Biochemist: A proline, following a tyrosine in an exposed loop, marks this site on a bacterial DUF559 domain-containing protein. The binder is a nanobody, numbered sequentially along its chain.

Target: MSRLASQFERLWALHRGPALTKEVTFYPGRRFRFDYAHQAINGFKAAIELDGGVFVGGRHSRGMGQVRDAEKGRLAAYSGWNVIHFTSKCLTLENIKQAVEWFWKKIKERA

Starting nanobody: EVQLVESGGGLVQAGGSLRLSCVASGITLKNVLLAWYRQPPGNERDWVATIVLSHKEYADSVKGRFTVSRDNAKNTLYLQMNSLEPEDTATYYCWDNKFNIWGQGTLVTVSS

A model of the two together, with the target as the first chain:
Amino acid sequence: MSRLASQFERLWALHRGPALTKEVTFYPGRRFRFDYAHQAINGFKAAIELDGGVFVGGRHSRGMGQVRDAEKGRLAAYSGWNVIHFTSKCLTLENIKQAVEWFWKKIKERA
Amino acid sequence: EVQLVESGGGLVQAGGSLRLSCVASGITLKNVLLAWYRQPPGNERDWVATIVLSHKEYADSVKGRFTVSRDNAKNTLYLQMNSLEPEDTATYYCWDNKFNIWGQGTLVTVSS
């Protein structure tokens, strides 16, 4: 588990975030995966992507990686996934608190 | 509650055609990602086709022979299966991405 993933999981637990499933495939027939995801009974779907390679080792993602990221994003949107991204710079106590609050609000809504 | 009910399965000769239906209640299918899967006897459930908005995708094994479609007015998902082969024999399931609900399945048997 990466340092970013360990930090995210600690902050998420600290704020009592809802349970998340790791490494979730989300589009039939494709192998794209979210780092973390939650699918609520009311139909709310949200995912968390940790973008740890953006500042180091990310140069190989510019061409083919950017094409795949764009496609992944479109398919996530088409399938109704709300995707929240965290980099190491934005993985903060306050940003996690806001995300947890938003998740719980959406999970508790009537369908 | 959300329910999906498949129908249209049966026994058909190789080379024949069938049209499967999946009627939904408790959910409006218009903007939902929907899929067909199939489970051949003694095997794992395999993905067959997906539809979301106007976008459609197919497993390689059925591309060109099967067509997925949706009738929003009838809240129904369809799978048109042409040029059927014995290896298409399976229980076919519809699935909705929004609530992760499966139908009960409809059996398709293709005889040689």

Structural biologist: That proline is the target's P28. Every structure and effect here is computed, with nothing measured in a lab. Each variant is compared with the reference, the best design so far.

Biochemist: In the nanobody's CDR1, A35 grazes the target's P28. What does A35P do?

Structural biologist: Predicted binding is weaker, and no reliable placement emerges. Proline lacks a backbone NH and may disturb the strand.

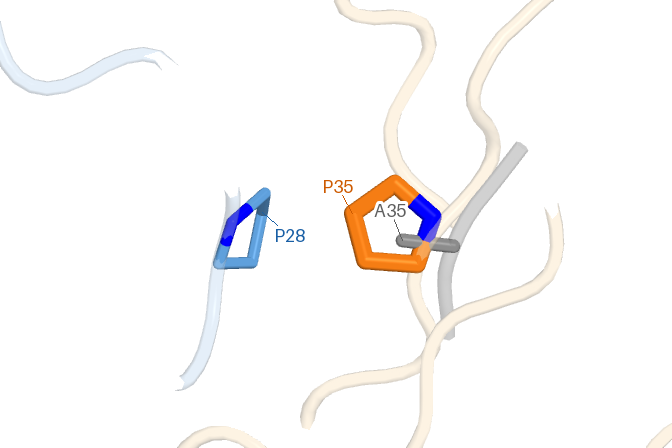
A35P beside P28, with the old side chain gray, the new one orange and target residues blue. Only one of the repeated predictions is pictured each time, with dashes for its possible hydrogen bonds; the text counts only contacts that most of the models share.

Biochemist: Nearby, L33 rests against the target's Y27, P28 and S79. What about L33N?

Structural biologist: It is predicted to destabilize the complex greatly, leaving the pose uncertain. A polar amide probably suits those rings poorly.

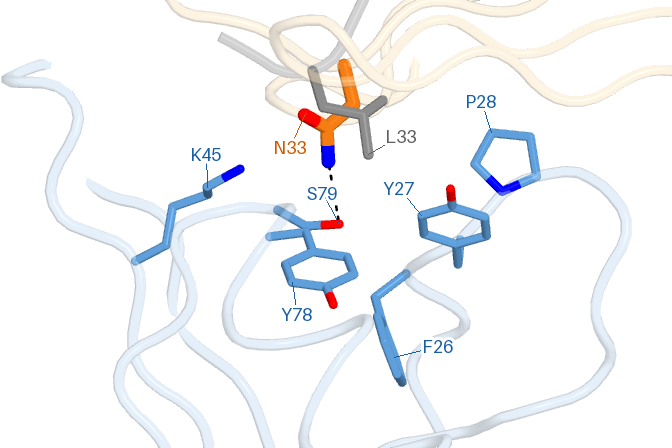
L33N among target residues including Y27, P28 and S79.

Biochemist: H55 in CDR2 brushes the target's Y27. And H55M?

Structural biologist: Predicted binding is stronger, so this becomes the reference. M55 lies against the target's Y78, while the nanobody's E57 gains a hydrogen bond to Y27 and V52 loses its packing there. Flexible, nonpolar methionine seems to suit the helix surface.

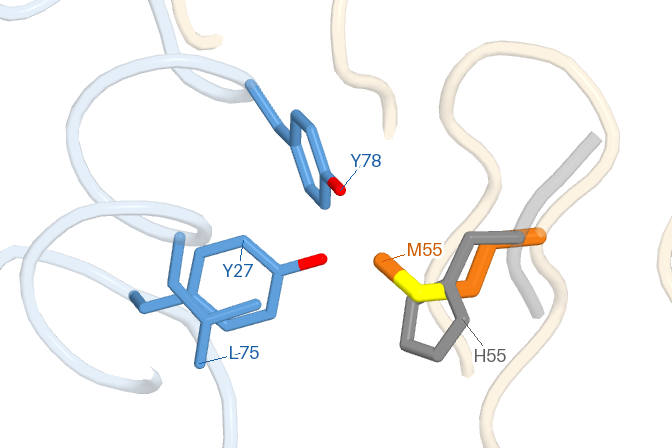
H55M with the target's Y27, L75 and Y78.

Biochemist: T50, also in CDR2, lightly touches the target's Y27 and P28. How does T50Y fare?

Structural biologist: It is predicted to weaken binding sharply, with no dependable pose. There is probably no room for a ring.

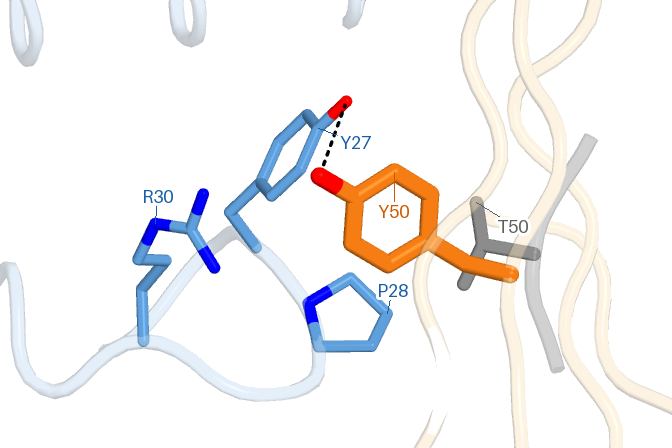
T50Y near the target's Y27, P28 and R30.

Biochemist: Back to A35, still skimming the target's P28. What about A35I?

Structural biologist: Predicted binding is far weaker, and the placement is unresolved. Given the proline result too, this position seems to need something small.

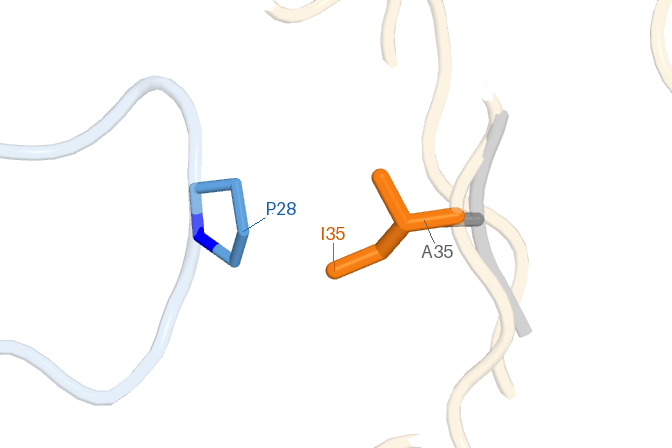
A35I beside the target's P28.

Biochemist: K98 in CDR3 only grazes the target's Q39, G43 and K45. What does K98Q do?

Structural biologist: Predicted binding is essentially unchanged, and the reference stays. Q98 makes a backbone hydrogen bond to Q39, and the lysine's charge appears to matter little.

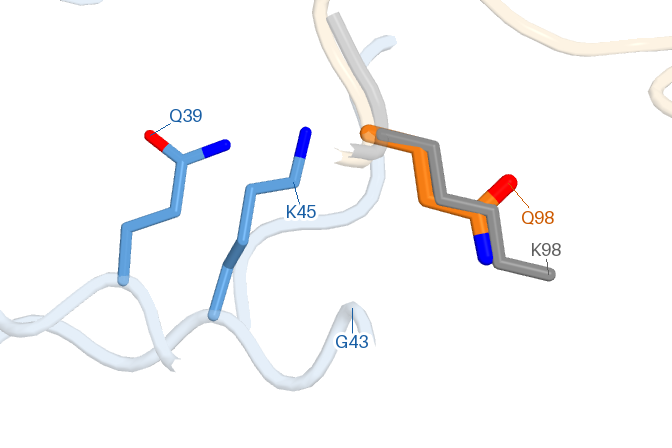
K98Q with the target's Q39, G43 and K45.

Biochemist: E57 in CDR2 hydrogen-bonds to the target's Y27 and forms a salt bridge with R30. And E57D?

Structural biologist: It is predicted to stabilize the complex and is carried forward. D57 keeps both interactions. The nanobody's T50 and V52 settle against Y27, and T50 hydrogen-bonds to the P28 backbone, though N97 loses its backbone bond to the target's K45. The shorter acid may draw CDR2 closer.

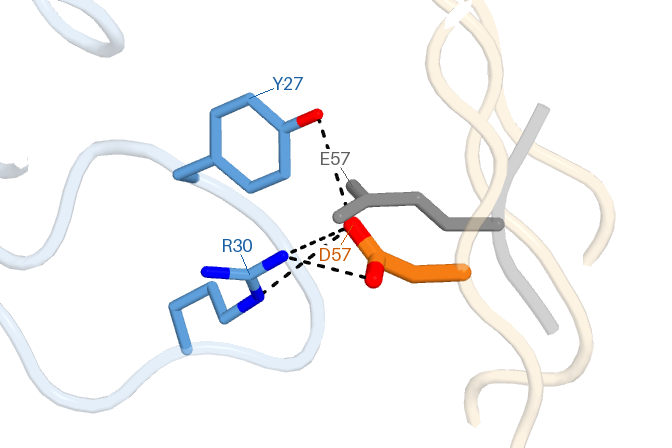
E57D with the target's Y27 and R30.

Biochemist: L53 in CDR2 leans on the target's Y78, and D57 holds Y27 and R30. What about L53F with D57E?

Structural biologist: Predicted binding is weaker. F53 still meets Y78, and E57 keeps the salt bridge but not the Y27 bond. The T50 and V52 gains vanish and N97's backbone bond returns. That reversal points to the longer acid, though F53 may contribute.

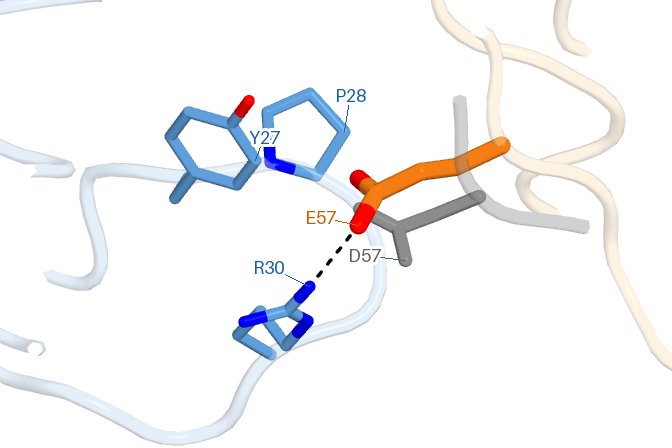
D57E with the target's Y27, P28 and R30.

Biochemist: N31 in CDR1 just reaches the target's Y78. What does N31V do?

Structural biologist: The change is predicted to weaken binding. V31 has no persistent contact with the target, and so small a loss hardly explains the result.

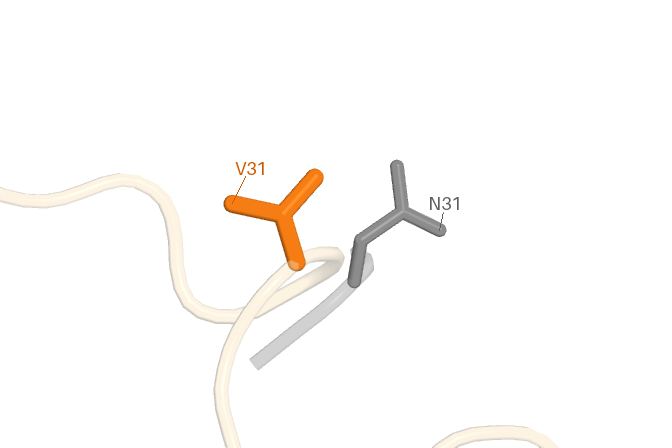
N31V, with no target residue close enough to draw.

Biochemist: In CDR3, W95 sits against the target's P28, while N97 bonds to Q39 through backbone and also to K45. What about W95F with N97L?

Structural biologist: Together they are predicted to destabilize the complex. F95 loses steady contact, L97 meets P28 in place of those hydrogen bonds, and L33 slips off P28. Either the smaller ring or the lost bonds could be responsible.

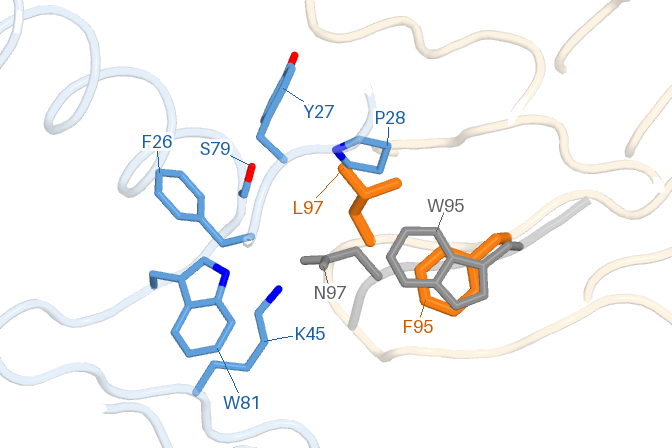
W95F and N97L among target residues including P28 and K45.

Biochemist: K56 in CDR2 makes no lasting target contact, and N97 still bonds to the target's Q39 and K45. How about K56I with N97G?

Structural biologist: Predicted binding is stronger, and both enter the reference. I56 stays off the target, while G97 makes backbone hydrogen bonds to Q39 and K45. A35 now nestles against P28, though D57 loses its Y27 bond. Glycine may let the loop fit closer, but neither change is tested alone.

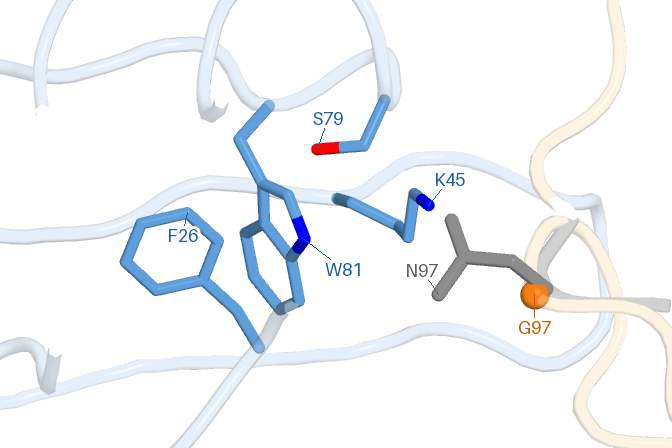
N97G near the target's F26, K45, S79 and W81.

Biochemist: M55 now rests on the target's L75. And M55W?

Structural biologist: Predicted binding is much weaker. W55 only brushes the target's Y27, R30 and E71. The rigid ring probably cannot fit where methionine does.

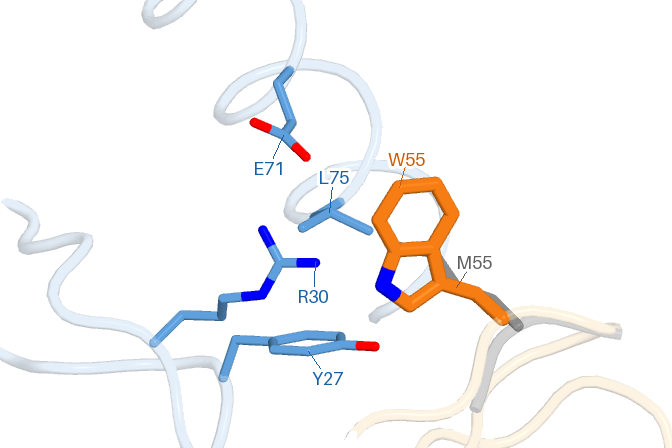
M55W with the target's Y27, R30, E71 and L75.

Biochemist: L53 still lies against the target's Y78. What does L53Y do?

Structural biologist: Predicted binding stays about level, so leucine remains. Y53 keeps the Y78 contact, while M55 comes off L75. A ring seems tolerated here without adding anything.

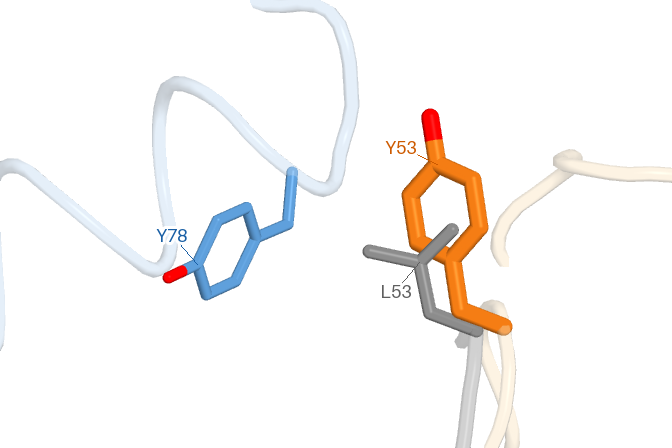
L53Y beside the target's Y78.

Biochemist: F99 in CDR3 covers the target's N42 and G43. What if F99I accompanies L53F, at that Y78 contact?

Structural biologist: The pair is predicted to weaken binding greatly. F53 stays on Y78 and M55 gains contact with Y27, but I99 loses hold of the target. Since position 53 tolerates tyrosine, I suspect the loss of F99's ring.

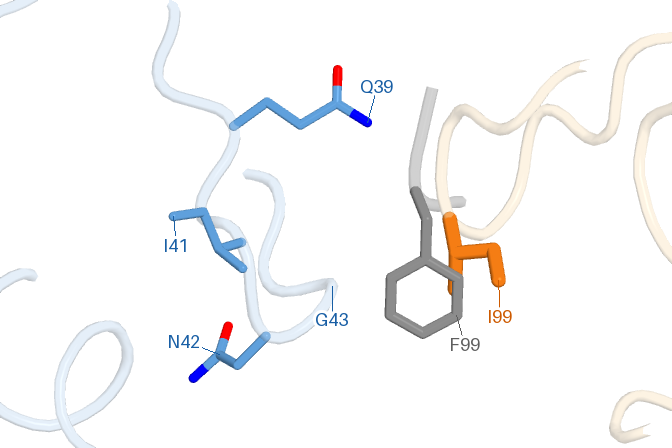
F99I with the target's Q39, I41, N42 and G43.

Biochemist: L33 touches the target's Y27 and S79, and F99 its N42 and G43. What about L33V with F99Q?

Structural biologist: Predicted binding is far weaker. V33 keeps both partners, but Q99 merely grazes Q39, and G97 loses its backbone bond to Q39. That suggests position 99 again, although valine's share is unknown.

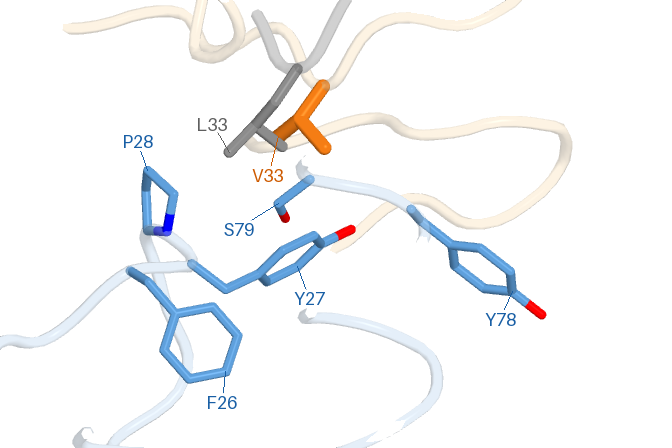
L33V among target residues including Y27, P28 and S79.

Biochemist: And N31V with F99L, where N31 skims the target's Y78 and F99 lies over N42 and G43?

Structural biologist: They are predicted to destabilize the complex severely. V31 still skims Y78, and L99 makes only glancing contact with Q39 and I41 through G43. N31V is unfavorable alone in an earlier reference, so both may contribute. A flat ring probably lies over glycine better than a branched chain can.

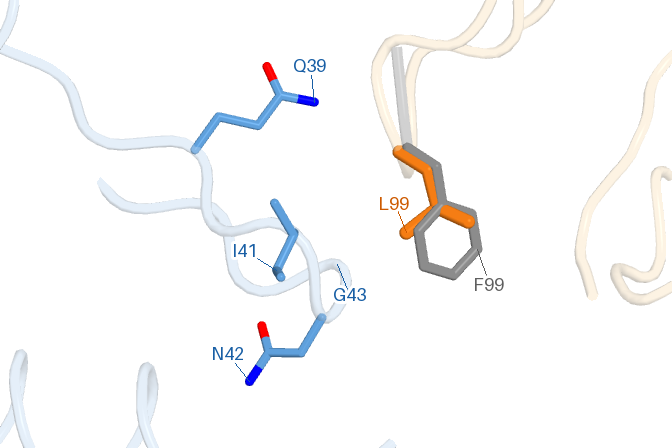
F99L with the target's Q39, I41, N42 and G43.

Biochemist: T50 contacts the target's Y27 and bonds to the P28 backbone, and L53 meets Y78. What about T50E with L53I?

Structural biologist: Predicted binding is much weaker, with no trustworthy pose. A longer, charged side chain may crowd position 50, as tyrosine seems to, but L53I cannot be excluded.

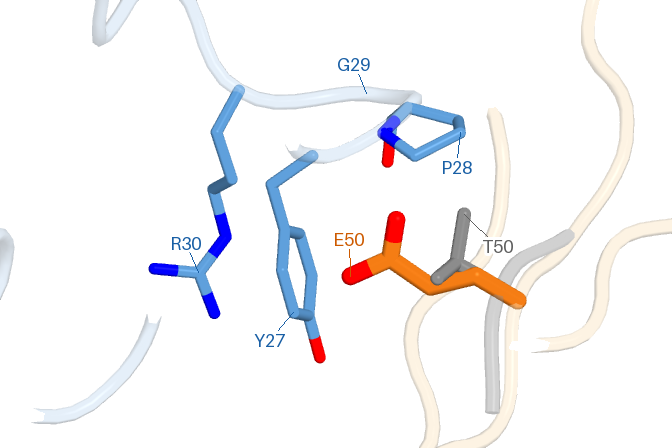
T50E laid onto the earlier design's pose, near the target's Y27, P28, G29 and R30.

Biochemist: Which design comes out best?

Structural biologist: The one carrying H55M, K56I, E57D and N97G. Its predicted binding is far stronger than the start's, with moderate confidence in the interface.

Final nanobody: EVQLVESGGGLVQAGGSLRLSCVASGITLKNVLLAWYRQPPGNERDWVATIVLSMIDYADSVKGRFTVSRDNAKNTLYLQMNSLEPEDTATYYCWDGKFNIWGQGTLVTVSS

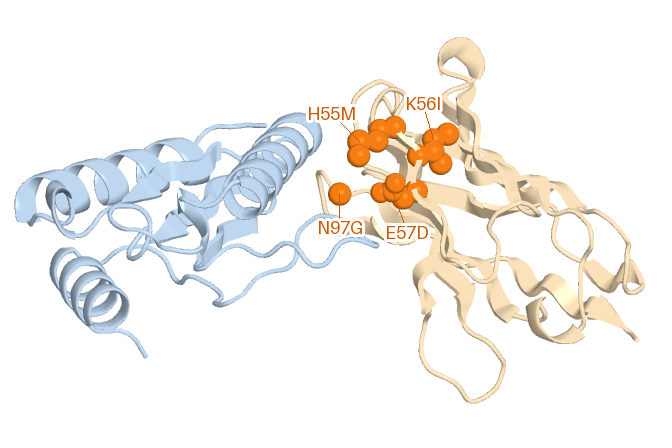
The final complex, with the target pale blue, the binder pale orange and side chains that differ from the start as orange spheres.

Biochemist: So what does this target want from a binder?

Structural biologist: The predictions favor a close, mostly nonpolar fit around the target's Y27 and P28, supplied by the nanobody's L33, V52, W95 and framework W47, with small residues at 35 and 50. They favor the short acid D57 opposite R30, and leucine at 53 and flexible methionine at 55 against the helix bearing Y78 and L75. In CDR3, they favor backbone hydrogen bonds to Q39 and K45 and an aromatic ring over N42 and G43, though the evidence for G97, W95 and F99 comes from paired changes. They argue against proline or bulk at 35, bulk or perhaps charge at 50, a polar amide at 33, valine at 31, tryptophan at 55 and giving up the ring at 99.